The binder covered a mostly helical surface with two parts. One was a long helix with exposed hydrophobic side chains flanked by charged ones, and the other a more polar patch of helices and loops nearer the N-terminus. This surface belonged to the target, the Replication region DNA-binding N-term protein from Gammaproteobacteria.

Target sequence: MKITKTQITEQRLRDALQRLLDGKPERTKADGKISLSRINKEAGCSHGLIYKYPEVMTEAKEAIEQYKAKQQRDGVLESLSAGVDKETRLRAERDKQAELKRDYREQRDSFQALADDVVKRENALLFRCHELQLELNARDNTKVVPLQDKGRV

Starting minibinder, 92 residues: MSEEARREIERLRRARKDYWDFLEMAFMSDDDEIREVAEEYREAVAGDPELLRKVERVLEIEDPKEMKSALTEVLIKAIETARLKIALLEAS

Binder helix 1 spanned both parts, from target H47 and Y51 to F111 and E122. Binder helix 2 lay near target S37 and K41, and helix 4 followed the long helix from target V118 to L126. Nothing was measured: the structures were modelled, and each effect on binding was inferred from a prediction model's rating of the interface.

## Variant 1: L23V

The binder replacement L23V had a strongly negative predicted effect relative to the starting design. In helix 1, L23 had rested against target F111; with valine, the binder could not be placed reliably. Valine is also hydrophobic, but it is shorter and less comfortable in a helix, so reach or helix stability may have suffered. The starting design remained the current lead.

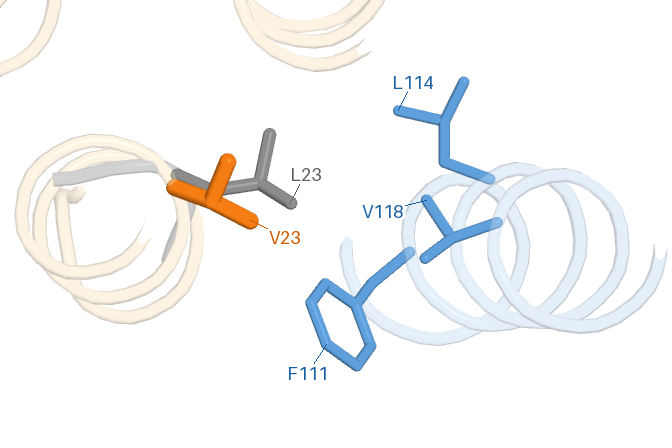
L23V beside target F111, L114 and V118, with the old side chain in gray, the new one in orange and target residues in blue. These views use one predicted model apiece and draw its polar contacts as dashes; the description keeps to bonds found in a majority of the models.

## Variant 2: D21Y/D32W

For D21Y/D32W, the predicted effect was negative by a wide margin. Binder D21 in helix 1 had only grazed target H47, as D32 in the following loop had grazed target K68. The variant gave no dependable complex. The aromatic rings may have been too bulky, but such faint contacts did not explain the loss.

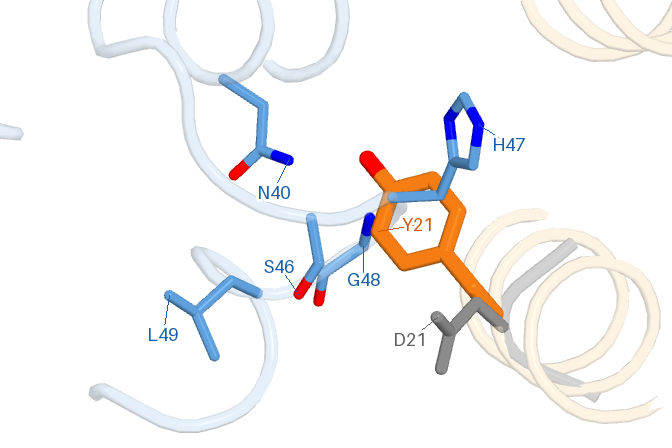
D21Y, laid onto the earlier design's pose, near target N40, S46, H47, G48 and L49.

## Variant 3: D30W/I76Q

D30W/I76Q was predicted to have a large negative effect. Binder loop residue D30 had formed a salt bridge with target K61, and I76 in helix 4 had touched target V118. No trustworthy arrangement emerged afterwards. Removing the charge, or putting a polar amide against a hydrophobic side chain, could each have been responsible.

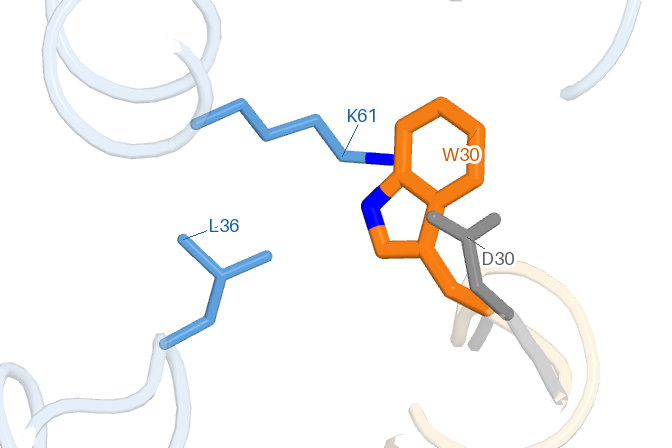
D30W, superimposed on the earlier design's pose, with target L36 and K61.

## Variant 4: R16Y/E80L

The predicted effect of R16Y/E80L was positive, and this variant became the current lead. In binder helix 1, R16 had formed a salt bridge with target E122; tyrosine both hydrogen-bonded to that glutamate and lay against it. In helix 4, E80 had paired with target R121 and touched L125, whereas leucine nestled among target R121, E122 and L125. Binder L84 lost contact with target L126.

Long charged side chains have nonpolar stems, and covering these may have been worth more than the exposed salt bridges. The gain could not be assigned to either replacement alone.

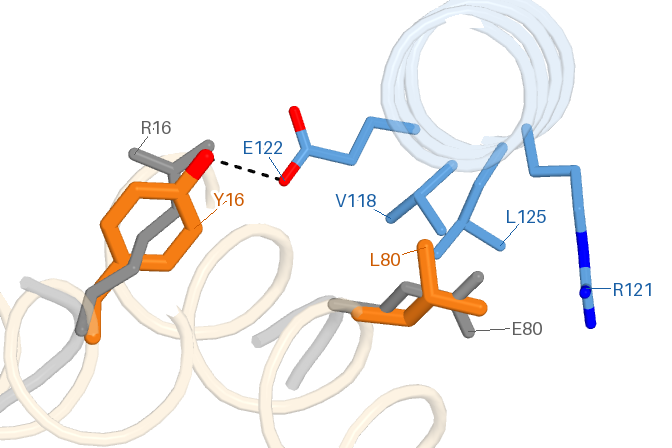
E80L and R16Y with target V118, R121, E122 and L125.

## Variant 5: F27H/A44Y

F27H/A44Y also came out positive in the prediction, and both replacements were carried forward. F27 in binder helix 1 had lain against target S110, F111 and L114. Histidine kept those neighbours and added hydrogen bonds to S110 and the F111 backbone. In helix 2, A44 had lacked a steady partner, while tyrosine reached target H47.

Elsewhere, binder W20 gained contact with target F111, binder E40 settled against target H47, and binder E36 paired with target K33. Rings that combine packing with polar groups plausibly suited this mixed surface, though their separate contributions were unknown.

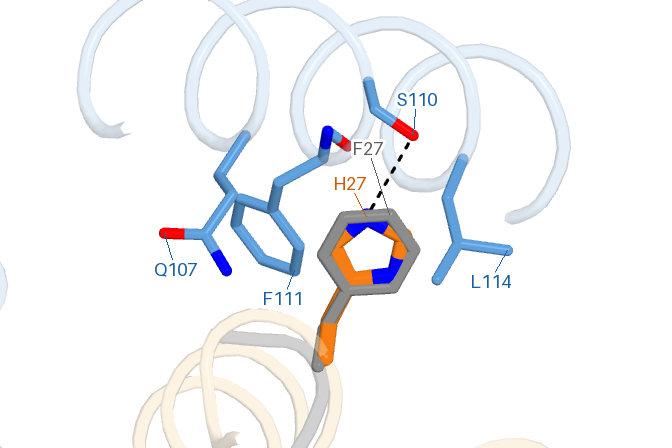
F27H among target Q107, S110, F111 and L114.

## Variant 6: D21S/S29A

A strongly negative predicted effect followed from D21S/S29A. In the current lead, binder D21 touched target H47 and formed a salt bridge with K52. Serine stayed against H47 and hydrogen-bonded to its backbone, but lost the charge pair. In the binder loop, alanine removed the hydrogen bond from S29 to target Y51. Binder H27 also parted from target L114, and binder E33 from target L36. Either lost polar link could have mattered.

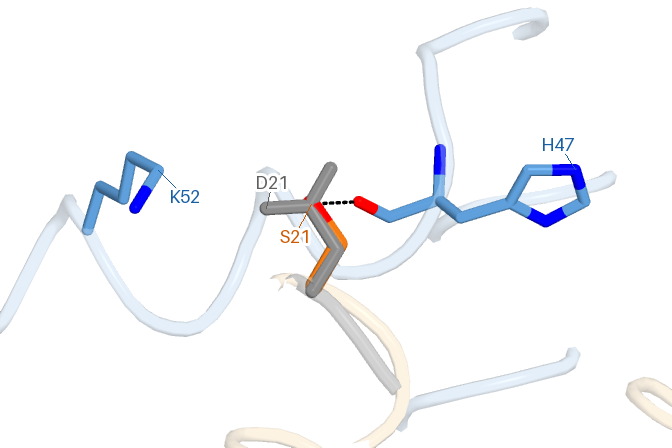
D21S next to target H47 and K52.

## Variant 7: M25I/L80I

The prediction for M25I/L80I was sharply negative. At binder position 25 in helix 1, isoleucine kept methionine's contacts with target H47, G48 and Y51. At position 80, it retained target R121 but lost E122 and L125. Binder E24, S29 and E33 also lost their links to target K52, Y51 and L36, respectively. Isoleucine branches close to the backbone, so shape may have mattered even though both sites stayed hydrophobic.

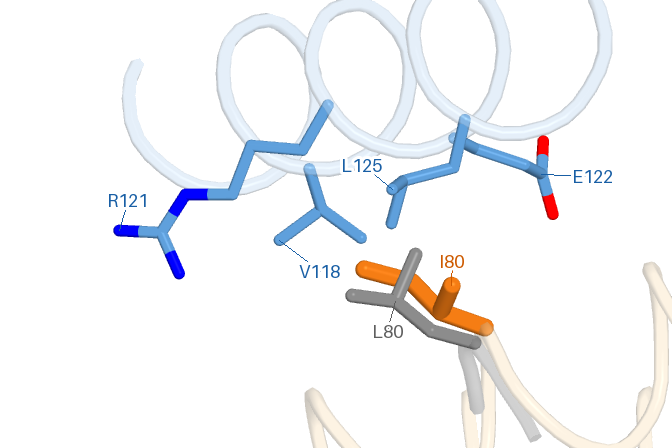
L80I with target V118, R121, E122 and L125.

## Variant 8: L23E/R83Y

With L23E/R83Y, the computed effect was large and negative. Binder L23 had contacted target F111 and L114, while R83 in helix 4 had lain along target E122 and L126, forming a salt bridge with the former. The variant's placement was too uncertain to assign contacts. Burying a carboxylate against hydrophobic residues is costly, which made L23E a likely contributor, although it was not tested alone.

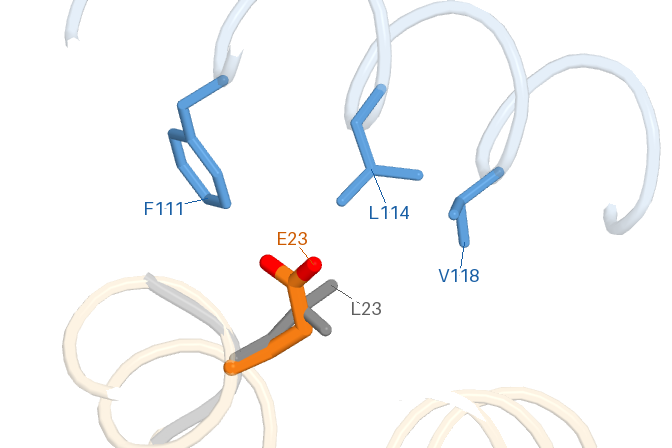
L23E, overlaid on the earlier design's pose, facing target F111, L114 and V118.

## Variant 9: E24H

On its own, E24H had a positive predicted effect, and it joined the current lead. E24 in binder helix 1 had formed salt bridges with target K52 and R108 and touched F111. Histidine gave up the bridges and sat against target Y51, K52 and F111, between the two parts of the surface.

Binder H27 gained a hydrogen bond to the target Q107 backbone, binder D30 a salt bridge with target K61, and binder E33 a hydrogen bond to target Y51. Binder M25 lost target H47. Packing near the aromatic rings apparently served better than matching the nearby positive charges.

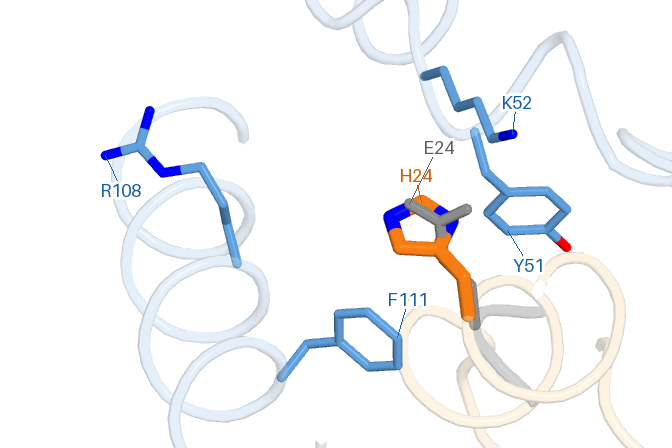
E24H amid target Y51, K52, R108 and F111.

## Variant 10: E40H/A87L

E40H/A87L produced a strongly negative predicted effect. E40 in binder helix 2 had hydrogen-bonded to target S37 and H47 and leaned on K41 and H47; histidine engaged only H47. In helix 4, leucine turned A87's faint contact with target L126 into a steady one. Binder D21 gained target H47, but binder E33 lost target L36 and Y51. The added packing seemingly could not offset a thinner polar network.

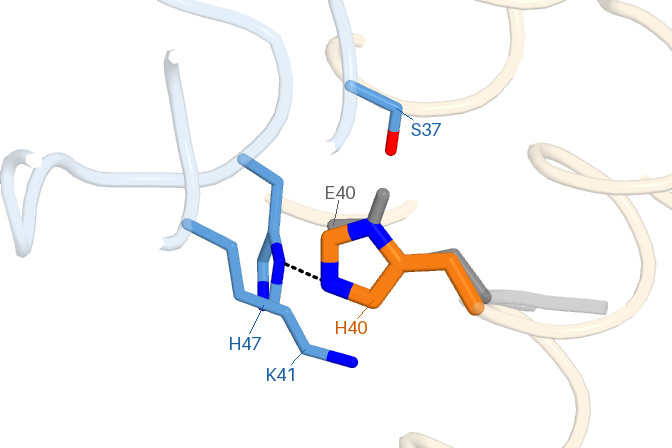
E40H beside target S37, K41 and H47.

## Variant 11: H24E/S29A

Against the current lead, the predicted effect of H24E/S29A was heavily negative. Glutamate at binder position 24 recovered its salt bridges with target K52 and R108 but lost Y51. Alanine at 29 merely brushed that tyrosine, where serine had hydrogen-bonded to it. Among other shifts, binder E33 lost its hydrogen bond there too. Reversing a favorable replacement probably explained part of the drop, and S29A may have loosened the hold on target Y51 further.

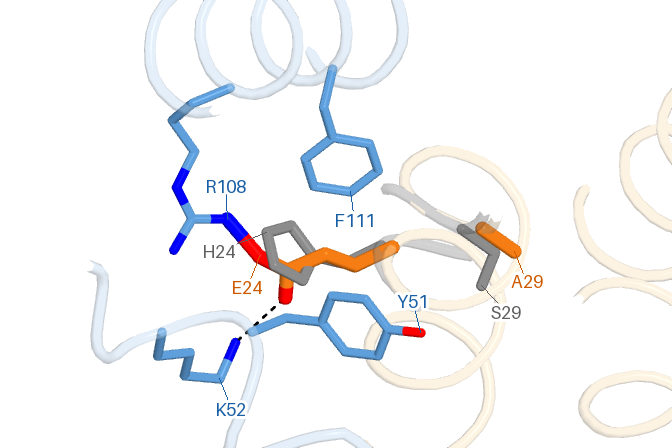
H24E and S29A with target Y51, K52, R108 and F111.

## Variant 12: F22N/L84W

A large negative effect was computed for F22N/L84W. In binder helix 1, asparagine exchanged F22's ring contact with target H47 for a hydrogen bond. In helix 4, tryptophan kept L84's contact with target C129 and added L125. Binder M25 regained target H47, but binder M28 left target R108, and binder S29 and E40 lost hydrogen bonds to target Y51 and H47, respectively. Either the missing ring or the added bulk may have shifted the fit.

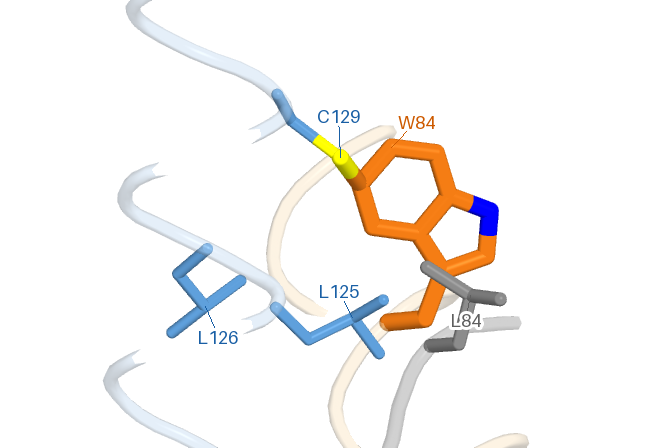
L84W near target L125, L126 and C129.

## Variant 13: H24M

H24M was about neutral in predicted effect, so the current lead kept histidine. Methionine preserved the contacts with target Y51, K52 and F111 and added G48. Binder M25 regained target H47, while binder H27 lost its bond to the target Q107 backbone and binder E33 lost target L36 and Y51. The tie suggested that position 24 rewarded packing by a largely uncharged side chain, with or without a ring.

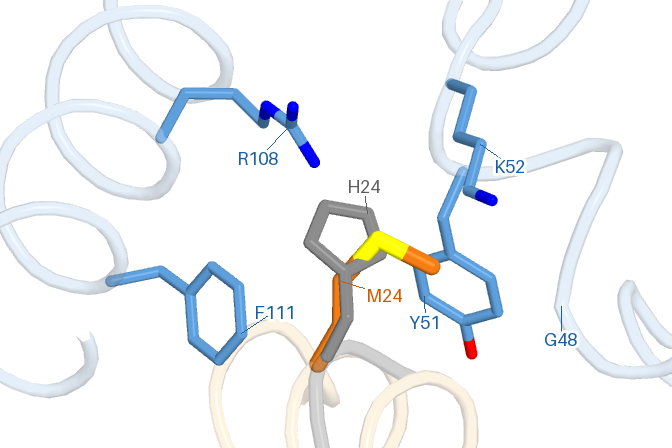
H24M among target G48, Y51, K52, R108 and F111.

## Variant 14: L23R/A91I

The modelled effect of L23R/A91I was strongly negative. Binder L23 had sat against target F111 and L114, whereas A91 in helix 4 had scarcely reached target Q133. No reliable binding mode was found. A91I could not be excluded as a cause, but valine, glutamate and arginine at position 23 had all accompanied this result, suggesting a need for leucine's shape and hydrophobicity.

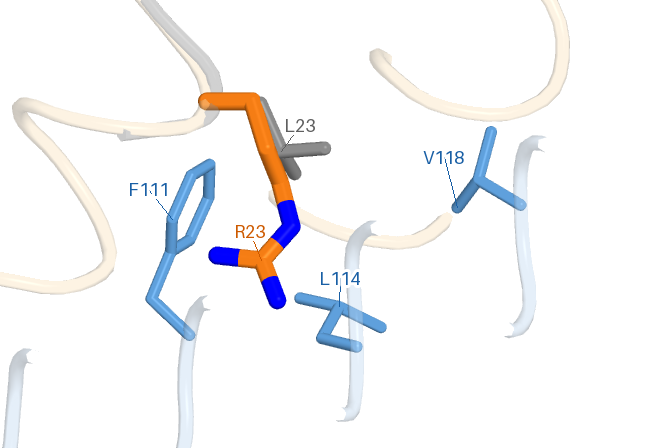
L23R, laid onto the earlier design's pose, with target F111, L114 and V118.

## Variant 15: E40T/E43D

E40T/E43D had a negative predicted effect. Threonine only skimmed target S37, K41 and H47, which binder E40 had engaged through hydrogen bonds and packing. A turn further along helix 2, aspartate kept E43's charge but lost its salt bridge with target K41. Both new side chains were probably too short.

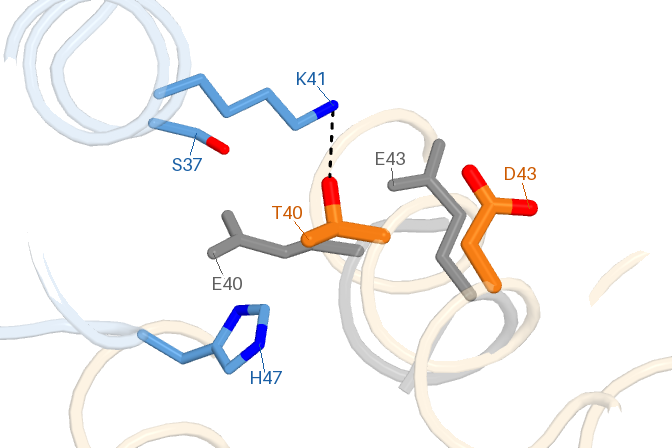
E40T and E43D opposite target S37, K41 and H47.

## Variant 16: R83H

For R83H, the predicted effect was roughly neutral, and the replacement was not kept. Like arginine, histidine lay against target E122 and L126, with a hydrogen bond to E122 in place of the salt bridge. Binder W20 lost contact with target V119. A full positive charge seemed dispensable when packing and a polar link remained.

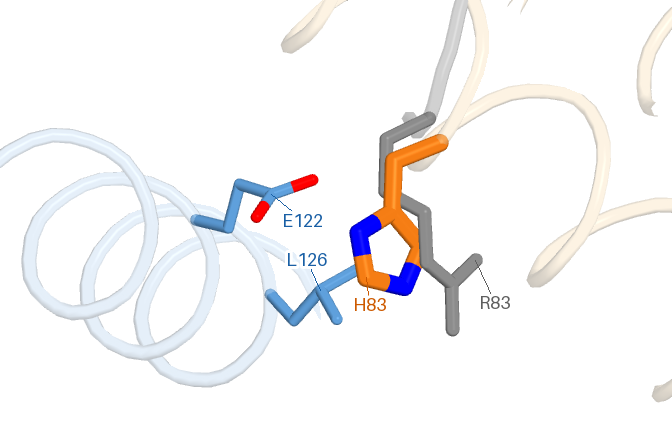
R83H beside target E122 and L126.

## What the target favored

The best design was variant 9, carrying R16Y/E24H/F27H/A44Y/E80L. Its predicted binding was far better than the starting design's, and its interface was modelled with confidence.

Final sequence: MSEEARREIERLRRAYKDYWDFLHMAHMSDDDEIREVAEEYREYVAGDPELLRKVERVLEIEDPKEMKSALTEVLIKAILTARLKIALLEAS

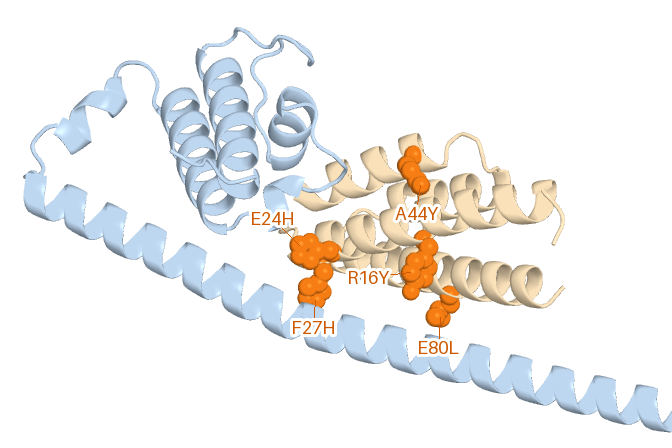
The whole final complex, with the target in pale blue, the binder in pale orange and side chains that differ from the start as orange spheres.

Along the target's long helix, the predictions favored close packing: leucine at binder position 23 against target F111 and L114, and leucine at 80 against target R121, E122 and L125. Side chains that could both pack and form polar bonds suited binder positions 16, 27 and 83, although the evidence for 16, 27 and 80 came from paired replacements. Binder W20 and M28 made broad contacts but were never varied.

Between target Y51 and F111, the predictions preferred histidine or methionine to glutamate at binder position 24. On the polar patch, they favored designs with aromatic binder residues 22 and 44 against target H47, a hydroxyl at 29 for target Y51, aspartates at 21 and 30 for target K52 and K61, and long glutamates at 40 and 43 near target K41. The changes to avoid, mostly inferred from pairs, were shortening or charging binder L23, swapping in side chains branched near the backbone at packed sites, and trimming the polar side chains that reached target Y51 and K41.